Interviewer: The target is an alpha-1,6-glucosidase domain-containing protein from Maribacter litopenaei, possibly just one domain of it: MDWNLKNDNEGVYQYYKNLISLRKRHPAFSMSNAENVTKNLNFQIVEDGLISFTLENNANNDSWEEILIIYNAKKESYRYPLPDTHKLAVFKDDFDFDGSKIIKDYIDVPPISMLIAFKS

The starting binder is a nanobody, numbered sequentially along its chain: QVQLQESGGGLVQPGGSLRLSCAASGSISGLVYIGWYRQDPGKGRELVALIQRNGNPWYAGSVKGRFTISRDNAKNTVYLEMSSLKPEDTAVYYCNAARRVNPTDFEDFWGQGTQVTVSS

Co-folded model of the target and the binder:
């Protein structure tokens, strides 16, 4: 087995492990019925290669008041304007469940990436 | 390479209205948006509103419903119509534009600023 292949697989496993941990910590990502989703999920941008939406109103009794999710499938960065201050939870491969990094005004979303930001 | 010329600032009473203008010239073909930031003395600069190349507007939560941004493509000019003005809106307002310089990076251009004062 190629040693570099083992390292690549370990990084992938750690990324999924962190996503599972995020989902376990934050019930907003586990809404189980259509009425709950319709009430608390709001799409912000839906266009080719770019989707953003919010989970609002402490969705599913989450401690985070609002969660912003952005998927950028384009091959170029997107400058996403922020109407108020947010904290980063997921950016590239970095996870921060306590939100030590504060963002305001905008965030540049890298090509072929996603991010998750929140307000508490 | 991009010049932004602002006008329309001034003194107005609470509840009043003002219209700011920002005329863009120079190498403007790559601009992805034009908009407005404001800066209160002793505070950082904050995004107020912008209009994207496709015409979609974006507003800070604090001004949504009171301010309207628009663009005149023939004149390469962006307008900010401010109504129901409050003392909290007092600031220097800066026109800002962003241009894409490569797939991942943006270059920002700034106007000289125009003072808006809301005072009884």
């Amino acid at each position: 087995m190629d040693w570099n292949l083992k390292n690549d697989n370990e990084g992938v496993y750690q990324y999924y492990k962190n996503l599972i941990s995020l989902r376990k910590r934050h019930p907003a990502f586990s809404m189980s019925n259509a009425e709950n989703v319709t009430k608390n999920l709001n799409f912000q941008i839906v266009e080719d290669g770019l989707i953003s939406f919010t989970l609002e109103n402490n969705a599913n009794n989450d401690s985070w008041e609002e969660i912003l999710i952005i998927y950028n499938a384009k091959k170029e960065s997107y400058r996403y304007p922020l109407p108020d201050t947010h904290k980063l939870a997921v950016f590239k491969d970095d996870f921060d469940f306590d939100g030590s990094k504060i963002i305001k005004d905008y965030i540049d979303v890298p090509p072929i990436s996603m991010l998750i930001a929140f307000k508490s | 390479q991009v010049q932004l010329q602002e006008s329309g600032g001034g003194l107005v009473q609470p509840g009043g209205s003002l219209r700011l203008s920002c005329a863009a010239s120079g190498s403007i073909s790559g601009l992805v948006y034009i908009g407005w930031y404001r800066q209160d003395p002793g505070k950082g600069r904050e995004l107020v509103a912008l209009i994207q190349r496709n015409g979609n507007p974006w507003y800070a939560g604090s001004v949504k419903g009171r301010f309207t941004i628009s663009r005149d493509n023939a004149k390469n000019t962006v307008y900010l119509e401010m109504s129901s003005l409050k003392p909290e809106d007092t600031a220097v307002y800066y026109c800002n534009a962003a241009r894409r310089v490569n797939p991942t990076d943006f270059e920002d251009f700034w106007g000289q600023g125009t003072q808006v004062t809301v005072s009884s």

Where do they meet?

Designer: Mainly along the target's stretch from E76 to P83, which includes the strand Y78 to P81. The binder's CDR3 covers the E76 end, CDR1 meets R79, and CDR2 lies over P81. All structures and outcomes here are computed, with each change judged from a predicted complex rather than measured.

Interviewer: What does the mutant Y33Q/N54G do, written as Y33->Q/N54->G?

Designer: Predicted binding is essentially unchanged. In CDR1, glutamine rests against the target's R79 as tyrosine does, so a ring seems unnecessary there. Glycine gives up only a faint contact between CDR2 and the target's E47. The starting design remains the incumbent, the best so far.

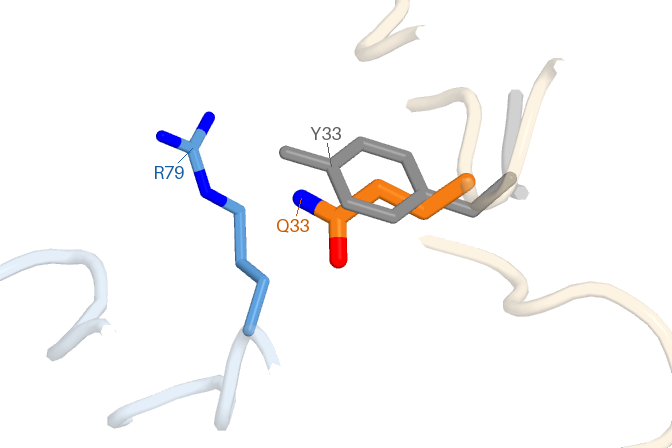
Y33->Q beside the target's R79, with the old side chain gray, the new one orange and target residues blue. Here and below, any dashes link polar atoms that lie close in one sampled model; the text counts only contacts that most of the models share.

Interviewer: And R100->W/T104->P/F106->D/D108->T, all in CDR3?

Designer: It is far less likely to bind, by the model, and has no reliable placement. The incumbent's R100 and D108 form salt bridges with the target's E76 and R79, its T104 backbone bonds to S77, and its F106 lies across S77 and R79. Removing both charge pairs and the ring while constraining the backbone probably costs too much.

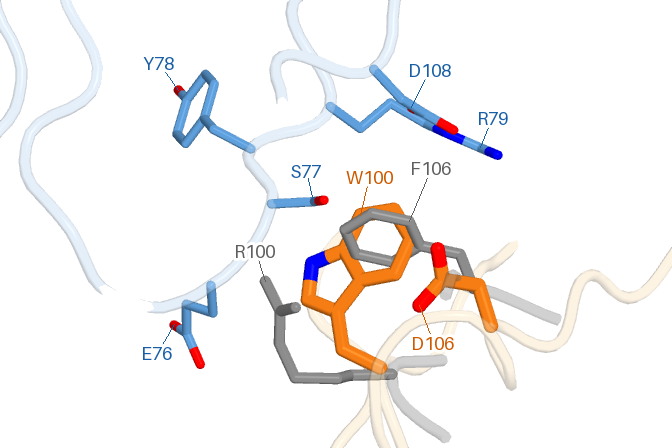
R100->W and F106->D laid onto the incumbent's pose, near the target's E76, S77, R79 and D108.

Interviewer: How about P103->V/F106->R?

Designer: Predicted binding is much weaker, with no dependable pose. The binder's P103 normally touches the target's E76 and pairs backbones with S77. Arginine at 106 would put a positive charge beside the target's R79, a plausible problem, though valine may contribute.

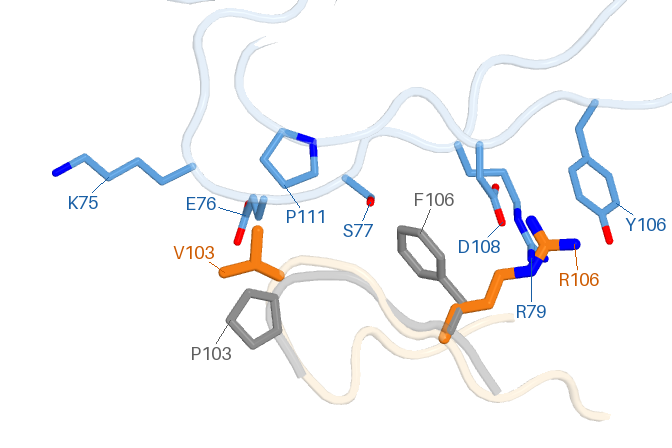
P103->V and F106->R laid onto the incumbent's pose, near the target's E76, S77 and R79.

Interviewer: What comes of Y59->K/F106->Y?

Designer: The pair is predicted to impair binding severely, and the complex becomes uncertain. The binder's Y59, in CDR2, only grazes the target's P83, while tyrosine at 106 keeps the ring and adds a hydroxyl. The old contacts don't explain so large a drop.

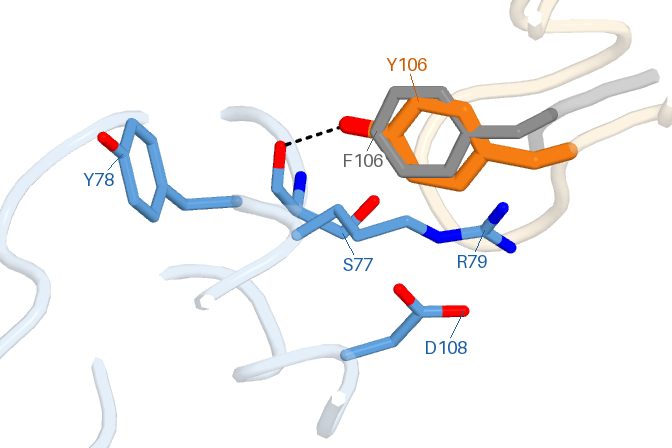
F106->Y with the target's S77, Y78, R79 and D108.

Interviewer: Then Y33->Q/W58->F/R100->Q/F106->Y?

Designer: Predicted binding stays about level, so the incumbent stands. The binder's Q100 loses the salt bridge to the target's E76 but hydrogen-bonds to S77. Its F58 keeps the target's Y80 and P81 while releasing P83, and its Y106 adds hydrogen bonds to the backbone of S77 and R79. Gains may offset losses. Tyrosine at 106 can evidently be tolerated, casting suspicion on lysine at 59 in the previous mutant.

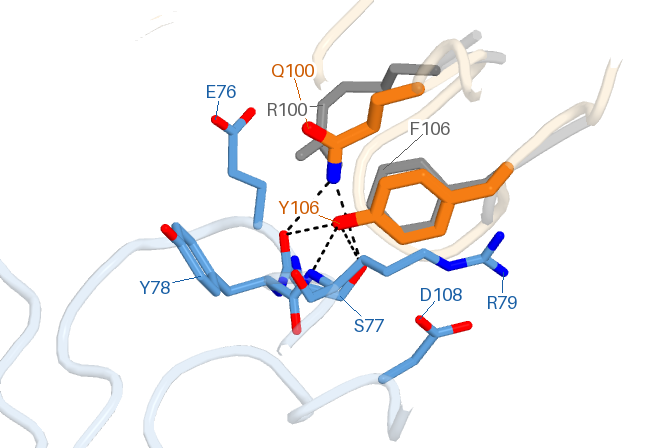
F106->Y and R100->Q with the target's E76, S77 and R79.

Interviewer: What about R100->K/P103->M?

Designer: This is predicted to weaken binding, and the pose is unresolved. Lysine keeps the charge but may not reach both the target's E76 and the S77 backbone as arginine's forked tip does. Methionine also loosens the loop where proline restrains it. Either could matter.

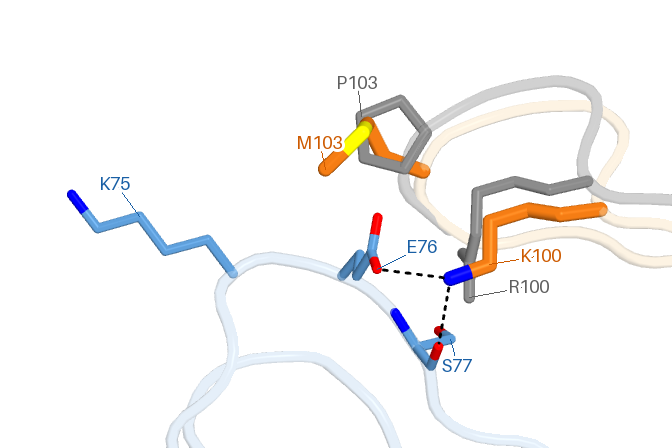
R100->K and P103->M near the target's K75, E76 and S77.

Interviewer: And Y33->L/L50->A/F106->A/D108->N?

Designer: Predicted binding is sharply reduced, without a trustworthy pose. Three of these binder positions surround the target's R79: 33 and 106 flank it, and 108 supplies the opposite charge. Stripping those rings and that charge, while shrinking L50 over the target's P81, likely leaves the strand poorly held.

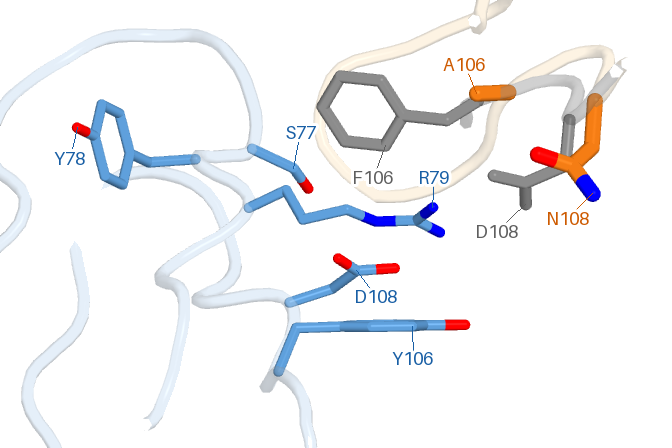
F106->A and D108->N laid onto the incumbent's pose, around the target's S77, R79 and D108.

Interviewer: How does W58->F/P103->Y fare?

Designer: Predicted binding is improved, making this the incumbent. In CDR2, tryptophan covers the target's Y80, P81 and P83, whereas phenylalanine sits against I45 and P81. Tyrosine at 103 preserves the E76 contact and backbone pairing with S77, and also reaches the target's P111. Both rings find new nonpolar surface, so either could be helping.

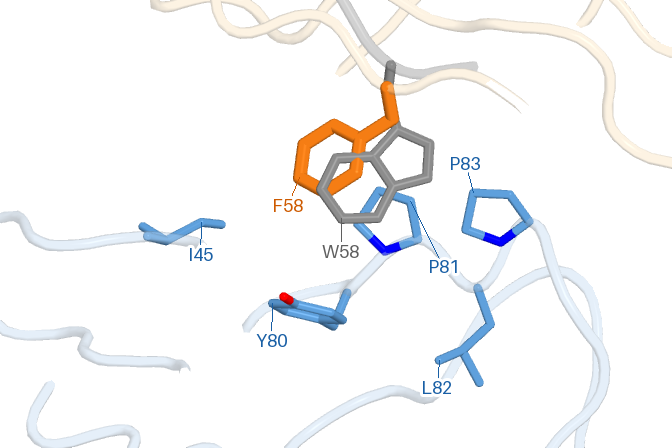
W58->F among the target's I45, Y80, P81 and P83.

Interviewer: From there, F58->Y/Y103->P?

Designer: Predicted binding is weaker. The binder's Y58 leaves the target's I45 and lies along P81, L82 and P83, while proline at 103 loses the target's P111. Both new contacts disappear together, which suggests they matter without showing which matters more.

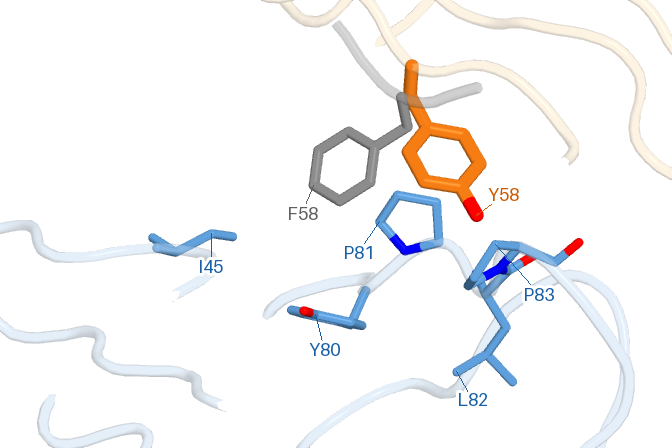
F58->Y with the target's I45, P81, L82 and P83.

Interviewer: What happens with F58->M/F106->L?

Designer: The model rates it much less likely to bind and cannot place it reliably. Both residues stay hydrophobic, but the flat faces against the target's I45 and P81, and against S77 and R79, are gone. Greasiness alone seems insufficient at one or both positions.

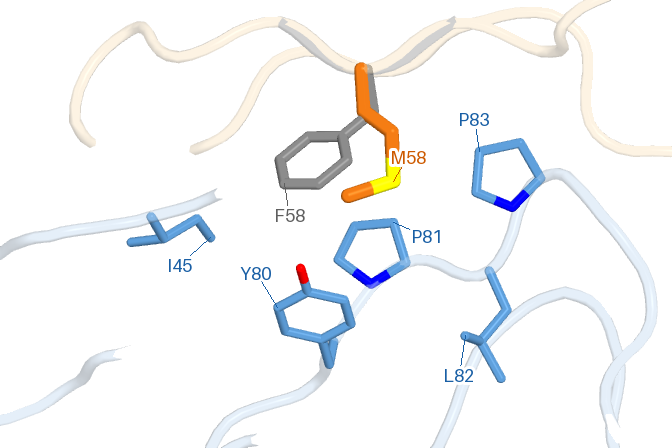
F58->M laid onto the incumbent's pose, near the target's I45, Y80 and P81.

Interviewer: And L50->Y/D108->P?

Designer: These replacements are predicted to weaken binding greatly, leaving no settled pose. Tyrosine may crowd the space where the binder's L50 meets the target's P81. Proline removes the salt bridge to the target's R79 and could distort CDR3.

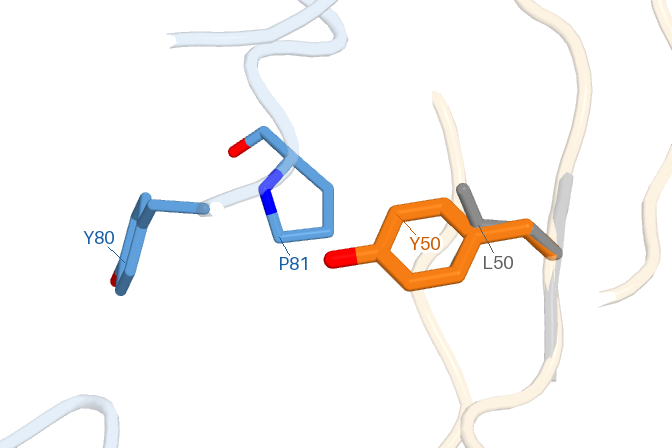
L50->Y laid onto the incumbent's pose, beside the target's Y80 and P81.

Interviewer: What about Y33->Q/Y59->V?

Designer: This mutant is more likely to bind, by the model, and becomes the incumbent. The replaced residues make much the same contacts, Q33 with the target's R79 and V59 faintly with P83. The difference appears at the binder's Q52, which now nestles against the target's Y78 and P81 and bonds to the R79 backbone. Smaller side chains may let CDR2 settle closer, although Y33->Q brings no net gain in its earlier combinations.

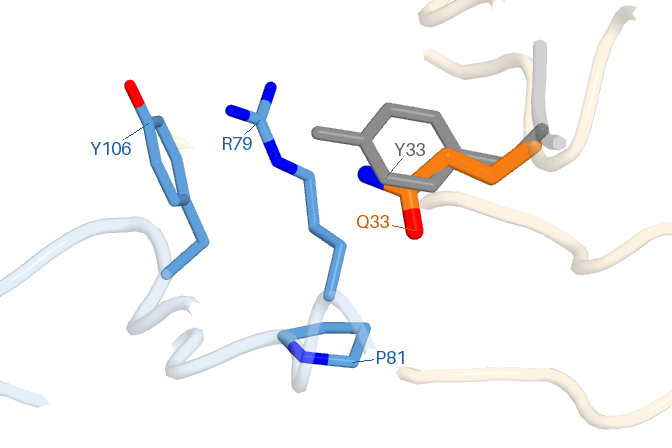
Y33->Q with the target's R79, P81 and Y106.

Interviewer: How does N54->K/R100->Q do?

Designer: Predicted binding is far weaker. In this incumbent, N54 hydrogen-bonds to the target's E47, and lysine makes no lasting contact despite its complementary charge. Q100 keeps the bond to the target's S77 backbone but loses the E76 salt bridge, and F58 slips off the target's I45 and Y80. Since an earlier mutant tolerates Q100, the cost probably depends on its companions.

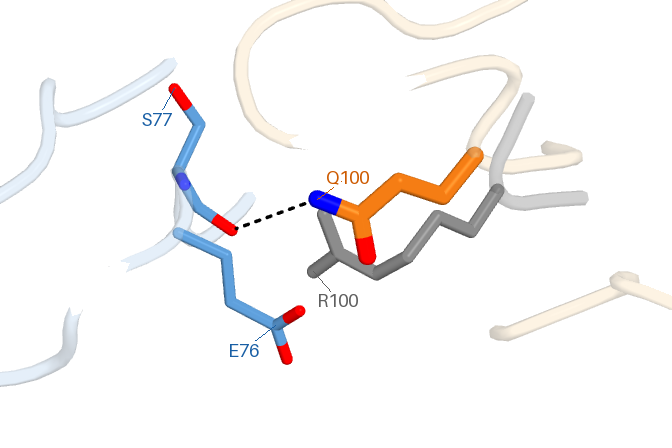
R100->Q beside the target's E76 and S77.

Interviewer: And N54->E/T104->S?

Designer: It is predicted to impair binding heavily. Glutamate puts a negative charge near the target's E47, probably turning a hydrogen bond into repulsion. Serine retains the backbone bond to the target's S77 but, lacking threonine's methyl, loses P111. The binder's F58 again leaves I45 and Y80, and its Q52 leaves P81.

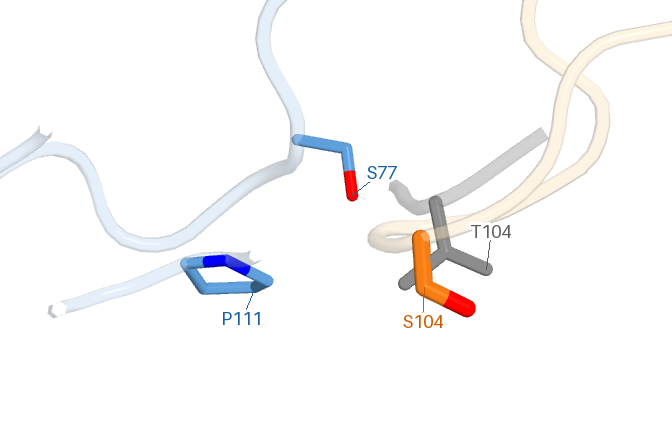
T104->S with the target's S77 and P111.

Interviewer: What of V32->H/Q52->T/R53->K/F106->Y?

Designer: This set is predicted to strengthen binding and takes over as incumbent. Where valine has no stable contact, the binder's H32 leans on the target's Y78 and bonds to the R79 backbone, roles the shorter T52 gives up. The binder's Y106 bonds to the backbone of S77 and R79, while position 53 still has no steady partner. The binder's N56 gains the target's I45, but CDR3 loses P111, so that contact looks dispensable. Extra backbone bonding may explain the gain, though no replacement is isolated.

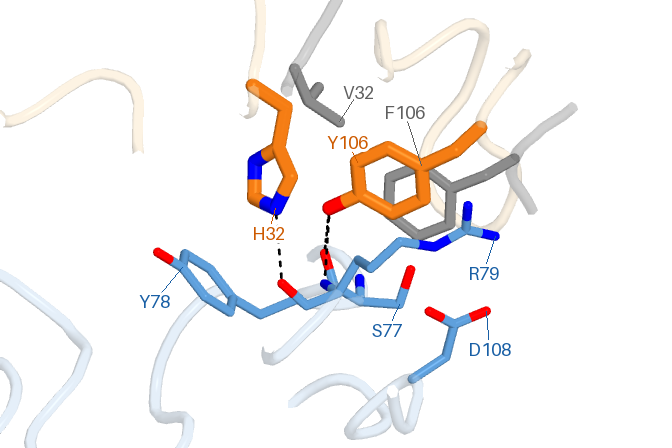
V32->H and F106->Y with the target's S77, Y78 and R79.

Interviewer: Then Y103->R/Y106->R?

Designer: Predicted binding is greatly reduced, and the placement is uncertain. The binder loses rings against the target's E76 and R79, along with the hydroxyl at 106. Two added positive charges near the target's K75 and R79 may also be repelled.

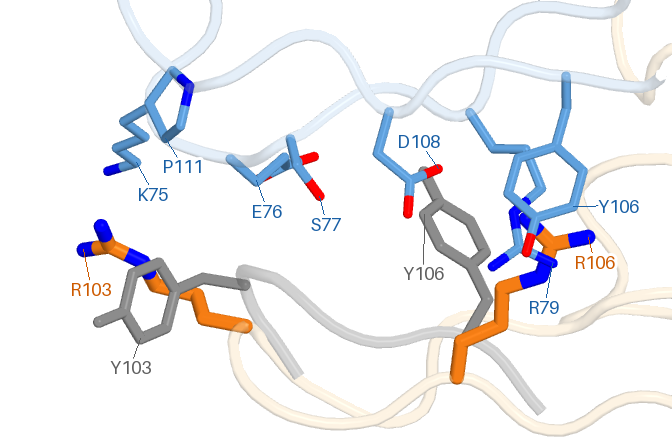
Y103->R and Y106->R laid onto the incumbent's pose, near the target's K75, E76, S77 and R79.

Interviewer: And H32->I/T52->Y/N54->H/R100->K?

Designer: It is far less likely to bind, by the model, with no credible pose. Isoleucine cannot reproduce histidine's side-chain hydrogen bonding near the target's R79, and tyrosine may crowd Y78 and P81. The binder's links to E47 and E76 are altered too, so the cause is unresolved.

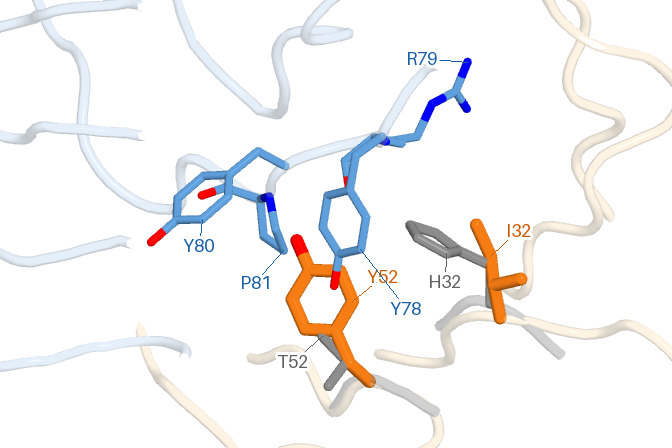
H32->I and T52->Y laid onto the incumbent's pose, along the target's Y78 to P81.

Interviewer: Which design comes out best overall?

Designer: The one carrying V32->H/Y33->Q/Q52->T/R53->K/W58->F/Y59->V/P103->Y/F106->Y. Its predicted binding is much stronger than the starting design's, and its interface is confidently modelled: QVQLQESGGGLVQPGGSLRLSCAASGSISGLHQIGWYRQDPGKGRELVALITKNGNPFVAGSVKGRFTISRDNAKNTVYLEMSSLKPEDTAVYYCNAARRVNYTDYEDFWGQGTQVTVSS

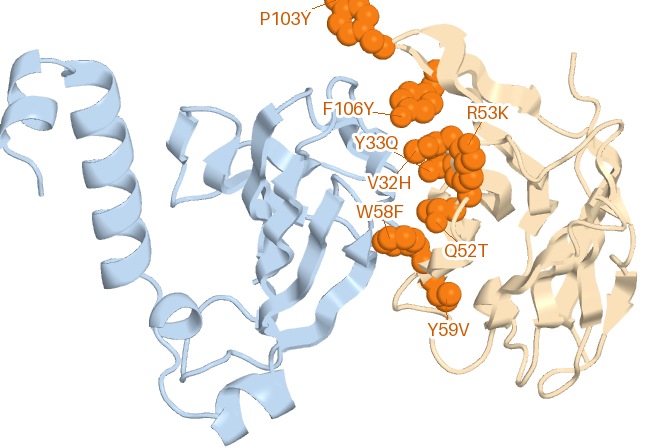
The whole final complex, with the target pale blue, the binder pale orange and side chains that differ from the start as orange spheres.

Interviewer: So what does this target want from a binder?

Designer: The predictions favor hydrogen bonds to the exposed backbone at the target's S77 and R79, supplied by the binder's H32, R100, Y106 and the main chain of 103 and 104. They favor opposite charges alongside, with the binder's R100 facing E76 and its D108 facing R79. Nonpolar cover completes the interface: leucine at 50 over the target's P81, and phenylalanine at 58 across I45, Y80, P81 and P83. Tyrosine suits binder position 103, glutamine suffices at 33, and neutral asparagine at 54 suits the target's E47.

They argue against losing the aromatic ring at binder position 106 or the acid at 108, placing a charge at 54, or putting bulky rings at 50 and 52. Because these replacements always come in groups, the evidence is firmer for the combinations than for any one residue.